Mutations in a nanobody against Bacteroidales DNA polymerase subunit beta

The target was DNA polymerase subunit beta from Bacteroidales: MKTREEYIALITSHAEELQNTFGITSLRLFGSVARNQHHEGSDVDIYVEMPPKFFLVVRLKVYLEALLGCPVDIIRKHQHLNPFLLKEIEKDGIEVIANRNER

The starting nanobody, numbered sequentially rather than by an antibody scheme: QVQLVESGGGLVQPGGSLRLSCAASGFTLRPGYRYGMGWFRQAPGQGLEAVAAIQLSSGSTYYADSVKGRFTISRDNSKNTLYLQMNSLRAEDTAVYYCAALIEDLGGNDRLNIYWGQGTLVTVSS

Computed backbone of the complex, before any changes:
Amino acid sequence: MKTREEYIALITSHAEELQNTFGITSLRLFGSVARNQHHEGSDVDIYVEMPPKFFLVVRLKVYLEALLGCPVDIIRKHQHLNPFLLKEIEKDGIEVIANRNER
Amino acid sequence: QVQLVESGGGLVQPGGSLRLSCAASGFTLRPGYRYGMGWFRQAPGQGLEAVAAIQLSSGSTYYADSVKGRFTISRDNSKNTLYLQMNSLRAEDTAVYYCAALIEDLGGNDRLNIYWGQGTLVTVSS
């Protein structure tokens, strides 16, 4: 089982490819990993800004699962996201790839 | 519950053709969701490679450079079936081909749902 900090390091070390190949402009960890409450077999929950293109989204999931060595659940940001989900992400989320254009 | 079942694989000579089918069930288009389907492949000892995809609402298609001009993705809405027409097959096209579906909840209730079939083997050999 990898620690939260190991997951952050893996993602950070691949940030350039994530941005250039997949069009990711921001990425946050959330869920049990971000809360440091995960266990063996836990998913890694990821909230991203990226283009809504089929191949990019599917390839991203496959890429991250290979990189992190565990199942990955992806939430893509869009304007109609569930407010309760957004609250949980804002509460617990850890920004790993920052959106330079957010402001 | 979404199920995807691939068929149409087999042994074919270089230069030959095959048509793969992916029958989808439990795949009901609803407002507030975005749907895509596509084909991926995996050769022995290789990673998963994207082949072709279609976005169901717009009809937009995408092809990997390695298959452009040889493969055609299409869909029959009346049969809820996705097709991959593979022409001018080469030895490097040998792989297990997987159908995949992506369902994205635009209303924000959650996760991207990706569904996979169990695969169909295509062998291109003399």
């Amino acid at each position: 089982m990898k620690t939260r900090e190991e997951y952050i390091a893996l993602i950070t070390s691949h940030a350039e490819e994530l941005q250039n190949t997949f069009g990711i402009t921001s990425l946050r960890l959330f869920g049990s990993v971000a809360r440091n409450q995960h266990h063996e077999g836990s998913d890694v929950d990821i909230y991203v800004e990226m283009p809504p293109k089929f191949f990019l989204v599917v390839r991203l999931k496959v890429y991250l699962e290979a990189l992190l060595g565990c199942p990955v659940d992806i939430i893509r940001k869009h304007q109609h996201l569930n407010p309760f989900l957004l609250k949980e992400i804002e509460k617990d989320g850890i920004e790993v790839i920052a959106n330079r254009n957010e402001r | 519950q979404v199920q995807l079942v691939e068929s149409g694989g087999g042994l074919v000579q270089p230069g030959g053709s095959l048509r793969l089918s992916c029958a989808a069930s439990g795949f009901t288009l609803r407002p507030g969701y975005r749907y895509g389907m596509g084909w991926f492949r995996q050769a022995p000892g290789q990673g998963l490679e994207a082949v072709a995809a279609i976005q169901l609402s717009s009809g937009s298609t995408y092809y990997a450079d390695s298959v452009k001009g040889r493969f055609t993705i299409s869909r029959d809405n009346s049969k809820n079936t996705l097709y991959l027409q593979m022409n001018s097959l080469r030895a490097e096209d040998t792989a297990v081909y997987y159908c995949a579906a992506l369902i994205e909840d635009l209303g924000g209730n959650d996760r991207l749902n990706i569904y996979w079939g169990q695969g169909t083997l295509v062998t291109v050999s003399s």

All structures were modeled, and every verdict on binding is a prediction from those models, not a measurement.

Trial 1 combined M37I in the binder's CDR1 with G108L in CDR3. M37 only grazed the target's F54, and G108 had similarly little contact with the target's N82. Predicted affinity was essentially unchanged, so the starting design remained the baseline, the best design so far and the one to which mutations were applied. I37 and L108 made the same marginal contacts as the residues they replaced, which suggests that neither hydrophobic side chain found anything to bury itself against.

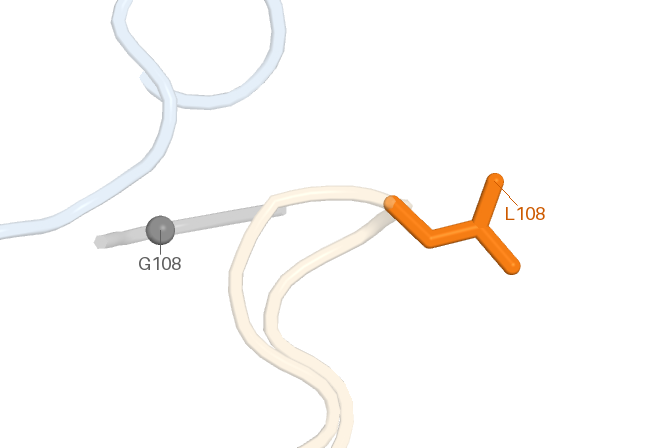
G108L, with the old binder laid onto the new pose, the old residue gray and the new one orange; target residues, blue in other close-ups, are too distant to be drawn. Throughout, dashed lines are the polar contacts of just the one model drawn; the text counts only contacts that most of the models share.

Trial 2 made G108N alone, at the same glycine on the fringe of the target's N82. The variant ranked level with the baseline and was not kept. Asparagine can both donate and accept hydrogen bonds, but N108 still only brushed N82, so its amide apparently went unused.

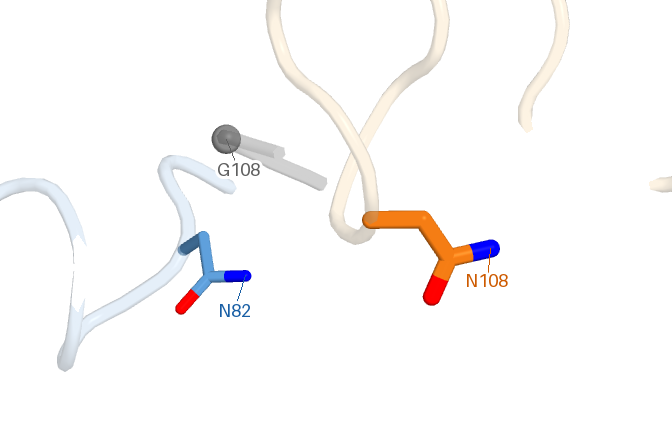
G108N beside target N82, with the old binder laid onto the new pose.

Trial 3 paired two CDR3 mutations, A100V and D110Y. A100 had made faint contact with the target's F54, and D110 with the target's I75 and L85. The pair was predicted to improve binding and was carried forward into the baseline. V100 rested against F54 and V58 on a target helix, while Y110 lay against the target's loop residues H78 and L81 and hydrogen-bonded to H78. In the binder's framework, F40 also reached the target's R59, and W116 reached its V62. Both mutations plausibly filled space that the smaller residues had left open, but since they came together, neither can be given the credit.

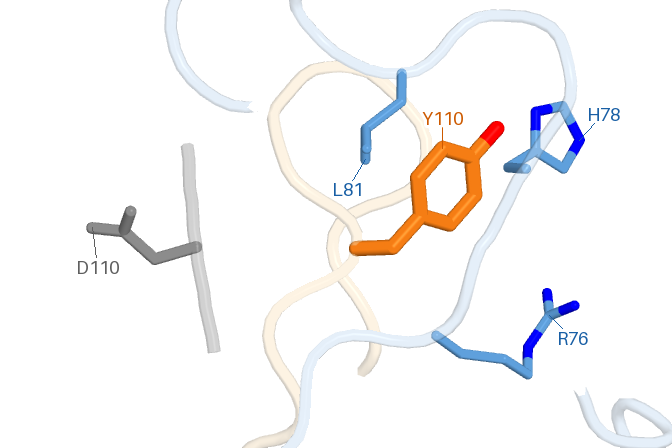
D110Y with target R76, H78 and L81, the old binder superimposed on the new pose.

Trial 4 was E104H, in CDR3, where the glutamate formed a salt bridge with the target's R76. Predicted affinity decreased, and the baseline kept E104. The histidine managed only a glancing contact with the target's H78, and the binder's Y110 lost its hydrogen bond to that residue. The likely cause was the missing charge, since a mostly neutral histidine is a poor substitute for a carboxylate opposite an arginine.

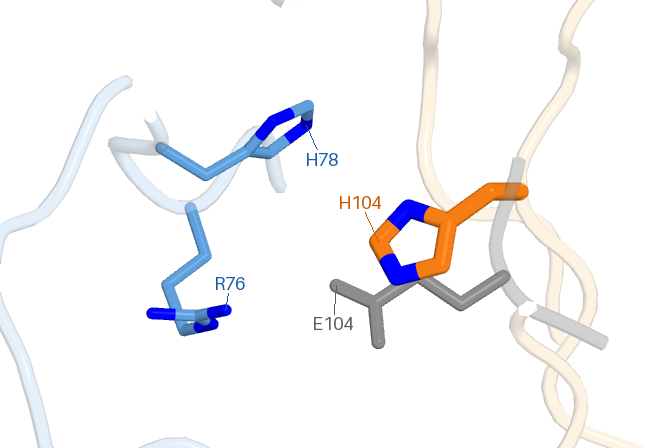
E104H with target R76 and H78.

Trial 5 introduced N109L at a CDR3 asparagine that leaned on the target's L85. The predicted effect was neutral, leaving the baseline as it was. L109 sat against the target's N82 instead. The binder's G108 and Y110 lost their hydrogen bonds to the target's N82 and H78, while new ones linked binder R34 to the backbone of target P52 and the backbone of binder L106 to H78. These gains and losses may simply have canceled.

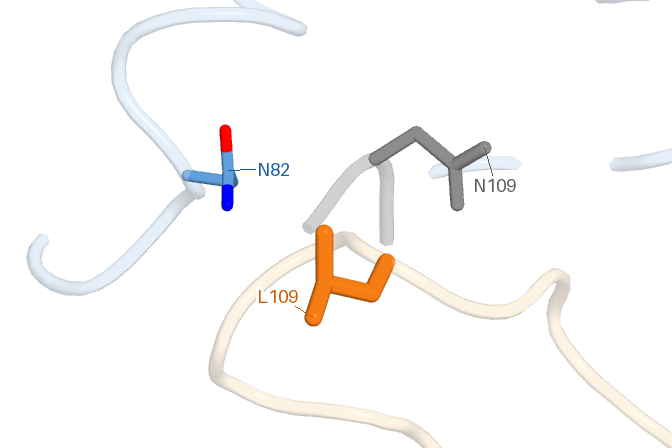
N109L next to target N82, with the old binder overlaid on the new pose.

Trial 6 tested Y62L in CDR2, where the tyrosine lay against the target's F55. It scored about the same as the baseline and was not carried forward. Leucine kept the contact with F55, so a nonaromatic hydrophobic side chain seemed sufficient in this background. Farther away, the target's H78 lost its contacts with the binder's Y110 and picked up a hydrogen bond from the backbone of the binder's D105.

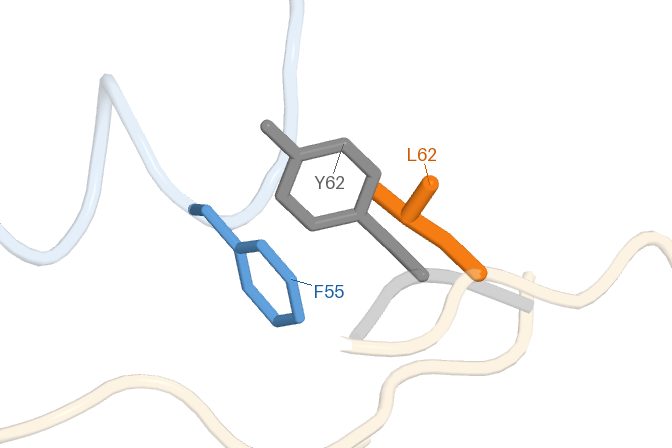
Y62L beside target F55.

Trial 7 was G38L, at a CDR1 glycine just within reach of the target's F54. Predicted affinity hardly moved, and the baseline stood. L38 settled against the target's F55 and the pose shifted. The binder's R34 and Q55 gained contact with F54, while its F40 left the target's F55 and R59 and met V62. The added bulk appeared to redistribute the packing along the helix without improving it.

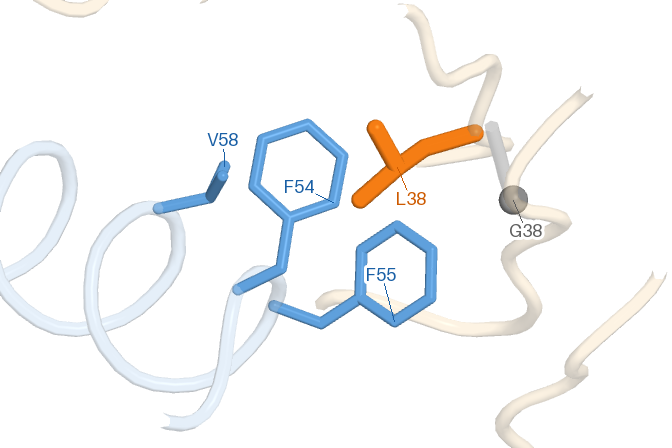
G38L with target F54, F55 and V58.

Trial 8 combined M37Y with Y62L. The binder's M37 skimmed the target's F54, and its Y62 rested on F55. This variant ranked alongside the baseline, so neither mutation was kept. L62 again preserved the F55 contact, and Y37 engaged F54 no more than methionine had. With isoleucine and tyrosine both tolerated, position 37 probably contributed little to the interface.

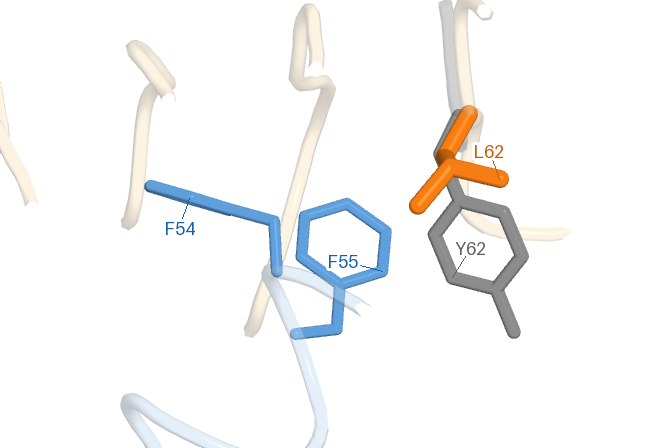
Y62L with target F54 and F55.

Trial 9 made G108P. In the baseline, this CDR3 glycine formed a backbone-to-backbone hydrogen bond with the target's N82. The predicted effect was positive, and P108 joined V100 and Y110 in the baseline. Proline kept the hydrogen bond and also nestled against N82. The pose shifted, bringing the binder's F40, Q55 and Y62 against the target's V62, F54 and R59, respectively, although other contacts were lost, including that of binder V100 with target V58. Proline restricts the backbone, so it may have held CDR3 in a suitable shape. That would fit the neutral results with leucine and asparagine here, though those came from an earlier baseline.

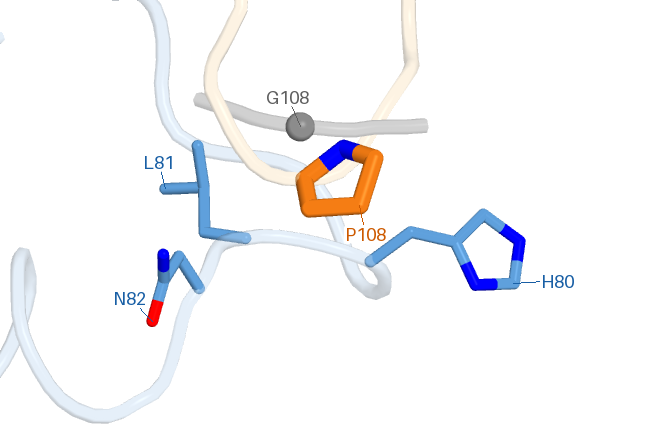
G108P with target H80, L81 and N82.

Trial 10 was L102F, at a CDR3 leucine that contacted F54 and V58 on the target helix. Predicted affinity increased by a large margin, making this the new baseline. F102 retained both contacts and reached the target's F55 as well. Around it, the binder's E104 came against F54 and its L112 against the target's V58 and K61, while its F40 lost touch with F55. The broad, flat ring probably fitted the patch formed by the target's adjacent phenylalanines better than a branched leucine could.

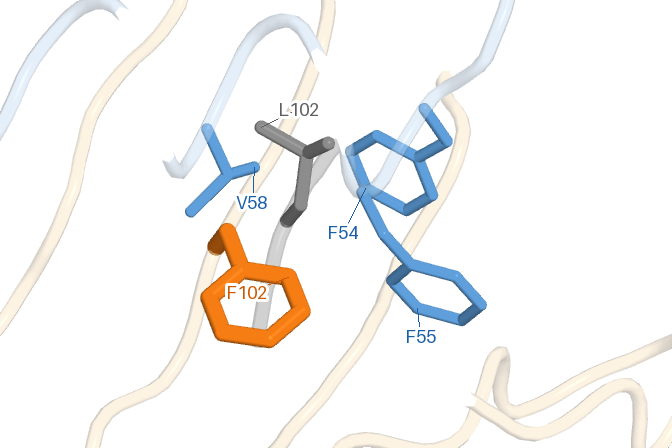
L102F with target F54, F55 and V58.

Trial 11 introduced E104W. The binder's glutamate now both touched the target's F54 and formed the salt bridge with R76. The variant scored far below the baseline and was dropped. W104 lay against the target's F54 and V57, but the salt bridge was gone, as was a hydrogen bond from the backbone of binder G107 to target H78. Taken with E104H, this suggests that the position needed its negative charge, and that extra hydrophobic contact could not pay for losing it.

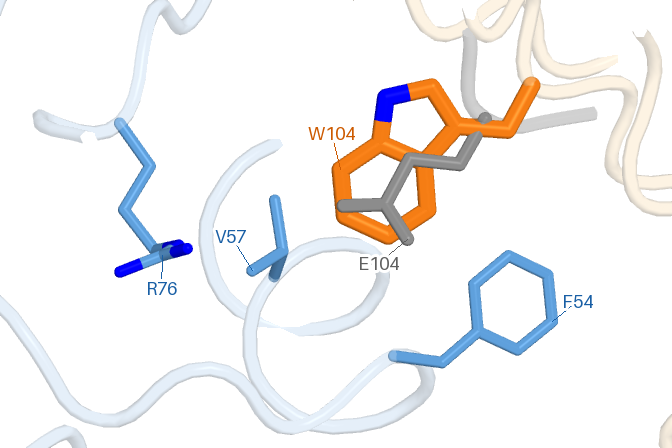
E104W with target F54, V57 and R76.

Trial 12 paired Q55I in CDR2 with F102L in CDR3. The binder's Q55 contacted the target's F54 and F55, and F102 touched both of those and V58. Together the mutations were predicted to impair binding severely, so the baseline was retained. I55 kept only a trace of contact with F54, while L102 met the target's F54, V57 and V58 but not F55. Both positions had therefore let go of F55. Trial 10 makes the return to leucine a likely contributor, but the separate cost of Q55I, if any, is unknown.

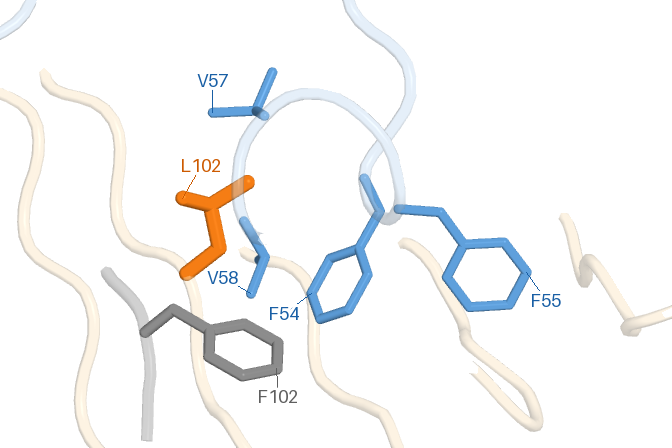
F102L with target F54, F55, V57 and V58.

Trial 13 tested L112W at a CDR3 leucine seated against the target's V57, V58 and K61. It ranked far worse, and L112 stayed. Tryptophan kept V57 and V58 and traded K61 for the target's F54. Elsewhere, binder E104 lost its salt bridge to R76 and binder G107 its hydrogen bond to H78, and a salt bridge gained between binder R111 and target D73 did not rescue the design. The indole was probably too bulky for this spot and disturbed the rest of the loop.

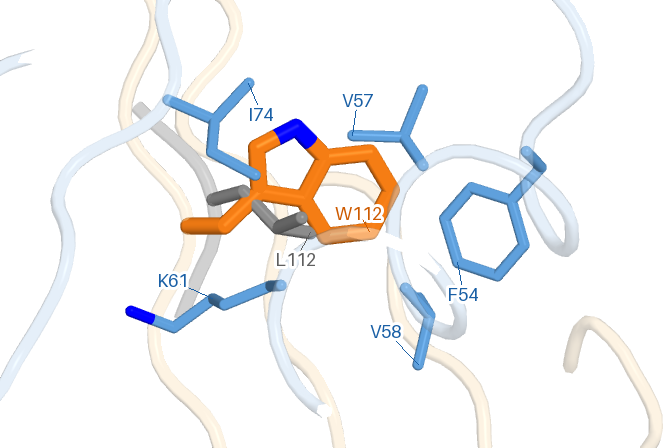
L112W with target F54, V57, V58, K61 and I74.

Trial 14 made I54L in the binder's CDR2, where the isoleucine had minimal contact with the target's F55. No appreciable change in binding was predicted, and the baseline held. Leucine stayed just as peripheral, consistent with a conservative swap at a position that did little at the interface.

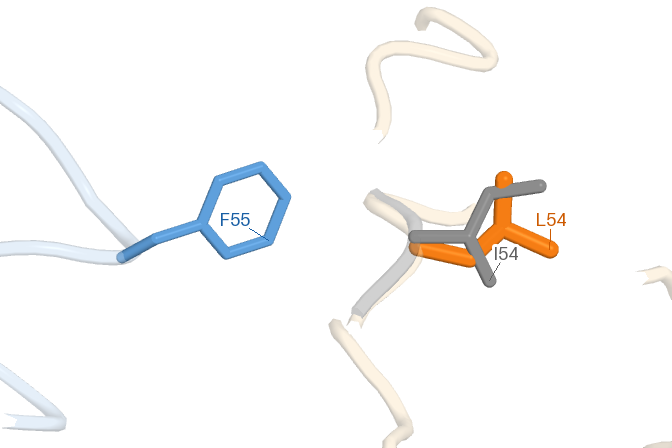
Binder mutation I54L near target F55.

Trial 15 was Y35F, which removed the hydroxyl from a CDR1 tyrosine lightly touching the target's F54. The variant scored on a par with the baseline and was not adopted. F35 made the same slight contact, so the hydroxyl seemed to matter little to the modeled interface.

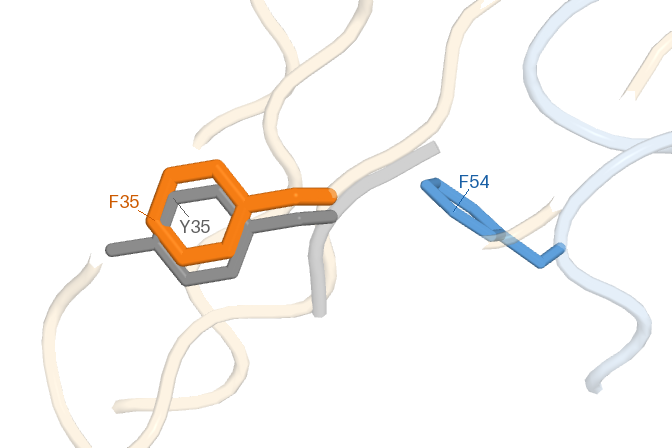
Y35F near target F54.

Trial 16 introduced Y110M. In the baseline, this CDR3 tyrosine stretched across the target's strand residues I74, I75 and R76 to H78 in the following loop. The predicted effect was negative, so Y110 remained. Methionine held on to H78 alone, and the binder again lost the E104 salt bridge to R76 and the G107 hydrogen bond to H78. A flexible methionine apparently could not cover the strand as the ring did, and the ring may also have helped position R76 for its salt bridge.

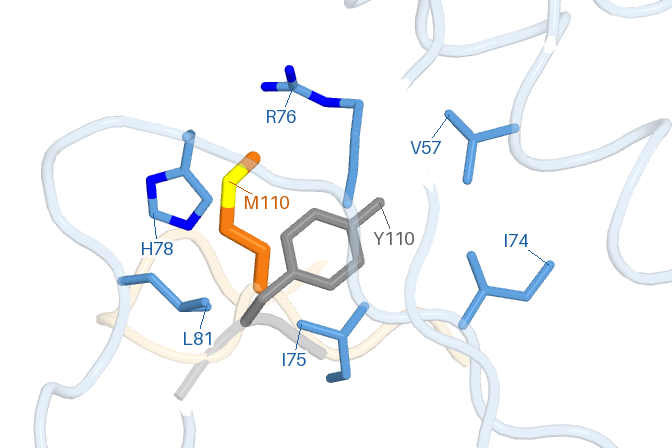
Y110M with target V57, I74, I75, R76, H78 and L81.

Trial 17 combined F102M and G107L in CDR3. F102 sat against the target's F54, F55 and V58, and the backbone of G107 hydrogen-bonded to the target's H78. Predicted affinity decreased sharply, and neither mutation was kept. M102 touched the same residues as the phenylalanine, whereas L107 lost the hydrogen bond and merely grazed the target's H80. The salt bridge from binder E104 to R76 also disappeared. Methionine may have filled the aromatic patch less well, or leucine may have distorted a turn that relied on glycine, and this trial cannot separate the two.

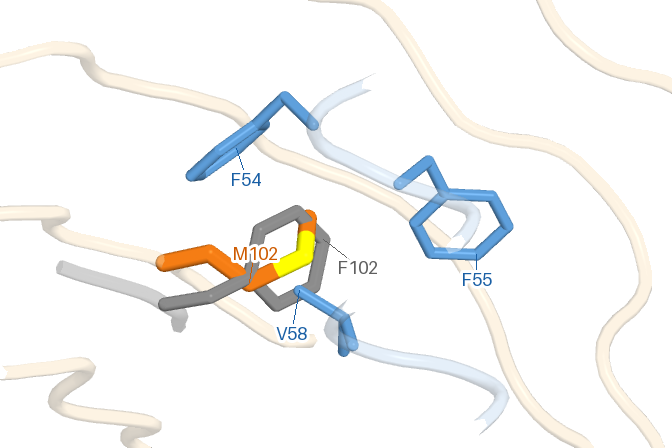
F102M with target F54, F55 and V58.

The best design overall came from trial 10 and carried A100V, L102F, G108P and D110Y. It ranked far better than the start, and its interface was predicted with confidence.

Its sequence was: QVQLVESGGGLVQPGGSLRLSCAASGFTLRPGYRYGMGWFRQAPGQGLEAVAAIQLSSGSTYYADSVKGRFTISRDNSKNTLYLQMNSLRAEDTAVYYCVAFIEDLGPNYRLNIYWGQGTLVTVSS

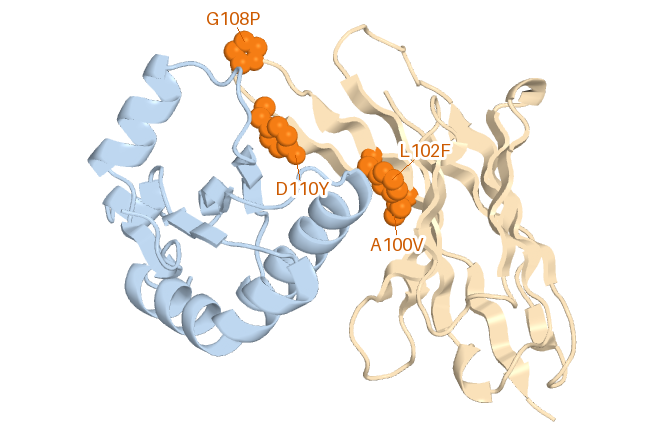
The whole final complex, with the target pale blue, the binder pale orange and the side chains that differ from the start as orange spheres.

For this target, the predictions favored a binder that covered the hydrophobic face of the helix bearing F54, F55, V57, V58 and V62. The clearest preference was for phenylalanine at binder position 102, against the target's F54, F55 and V58. Beside it, position 112 was better served by a medium-sized leucine than by tryptophan. The binder's Q55 and Y62 added to this coverage, although leucine did as well at 62 in an earlier baseline, and V100 was only tested as part of a pair. Its F40, L48, I114 and W116 also lined the helix but were never varied.

Along the target's neighboring strand and loop, the predictions favored a negatively charged glutamate at binder position 104 to pair with R76, a tyrosine ring at 110 lying between I74 and H78, and proline at 108 against N82. Keeping the binder's G107, with its backbone hydrogen bond to H78, looked prudent. The changes to avoid were removing the charge at 104, overfilling 112, and giving up the aromatic rings at 102 or 110. Most variants that ranked worse had lost the salt bridge to R76, even when E104 itself was untouched, so that contact is worth checking after any CDR3 mutation. The substitutions tried at binder positions 35, 37, 38, 54 and 109 made little predicted difference.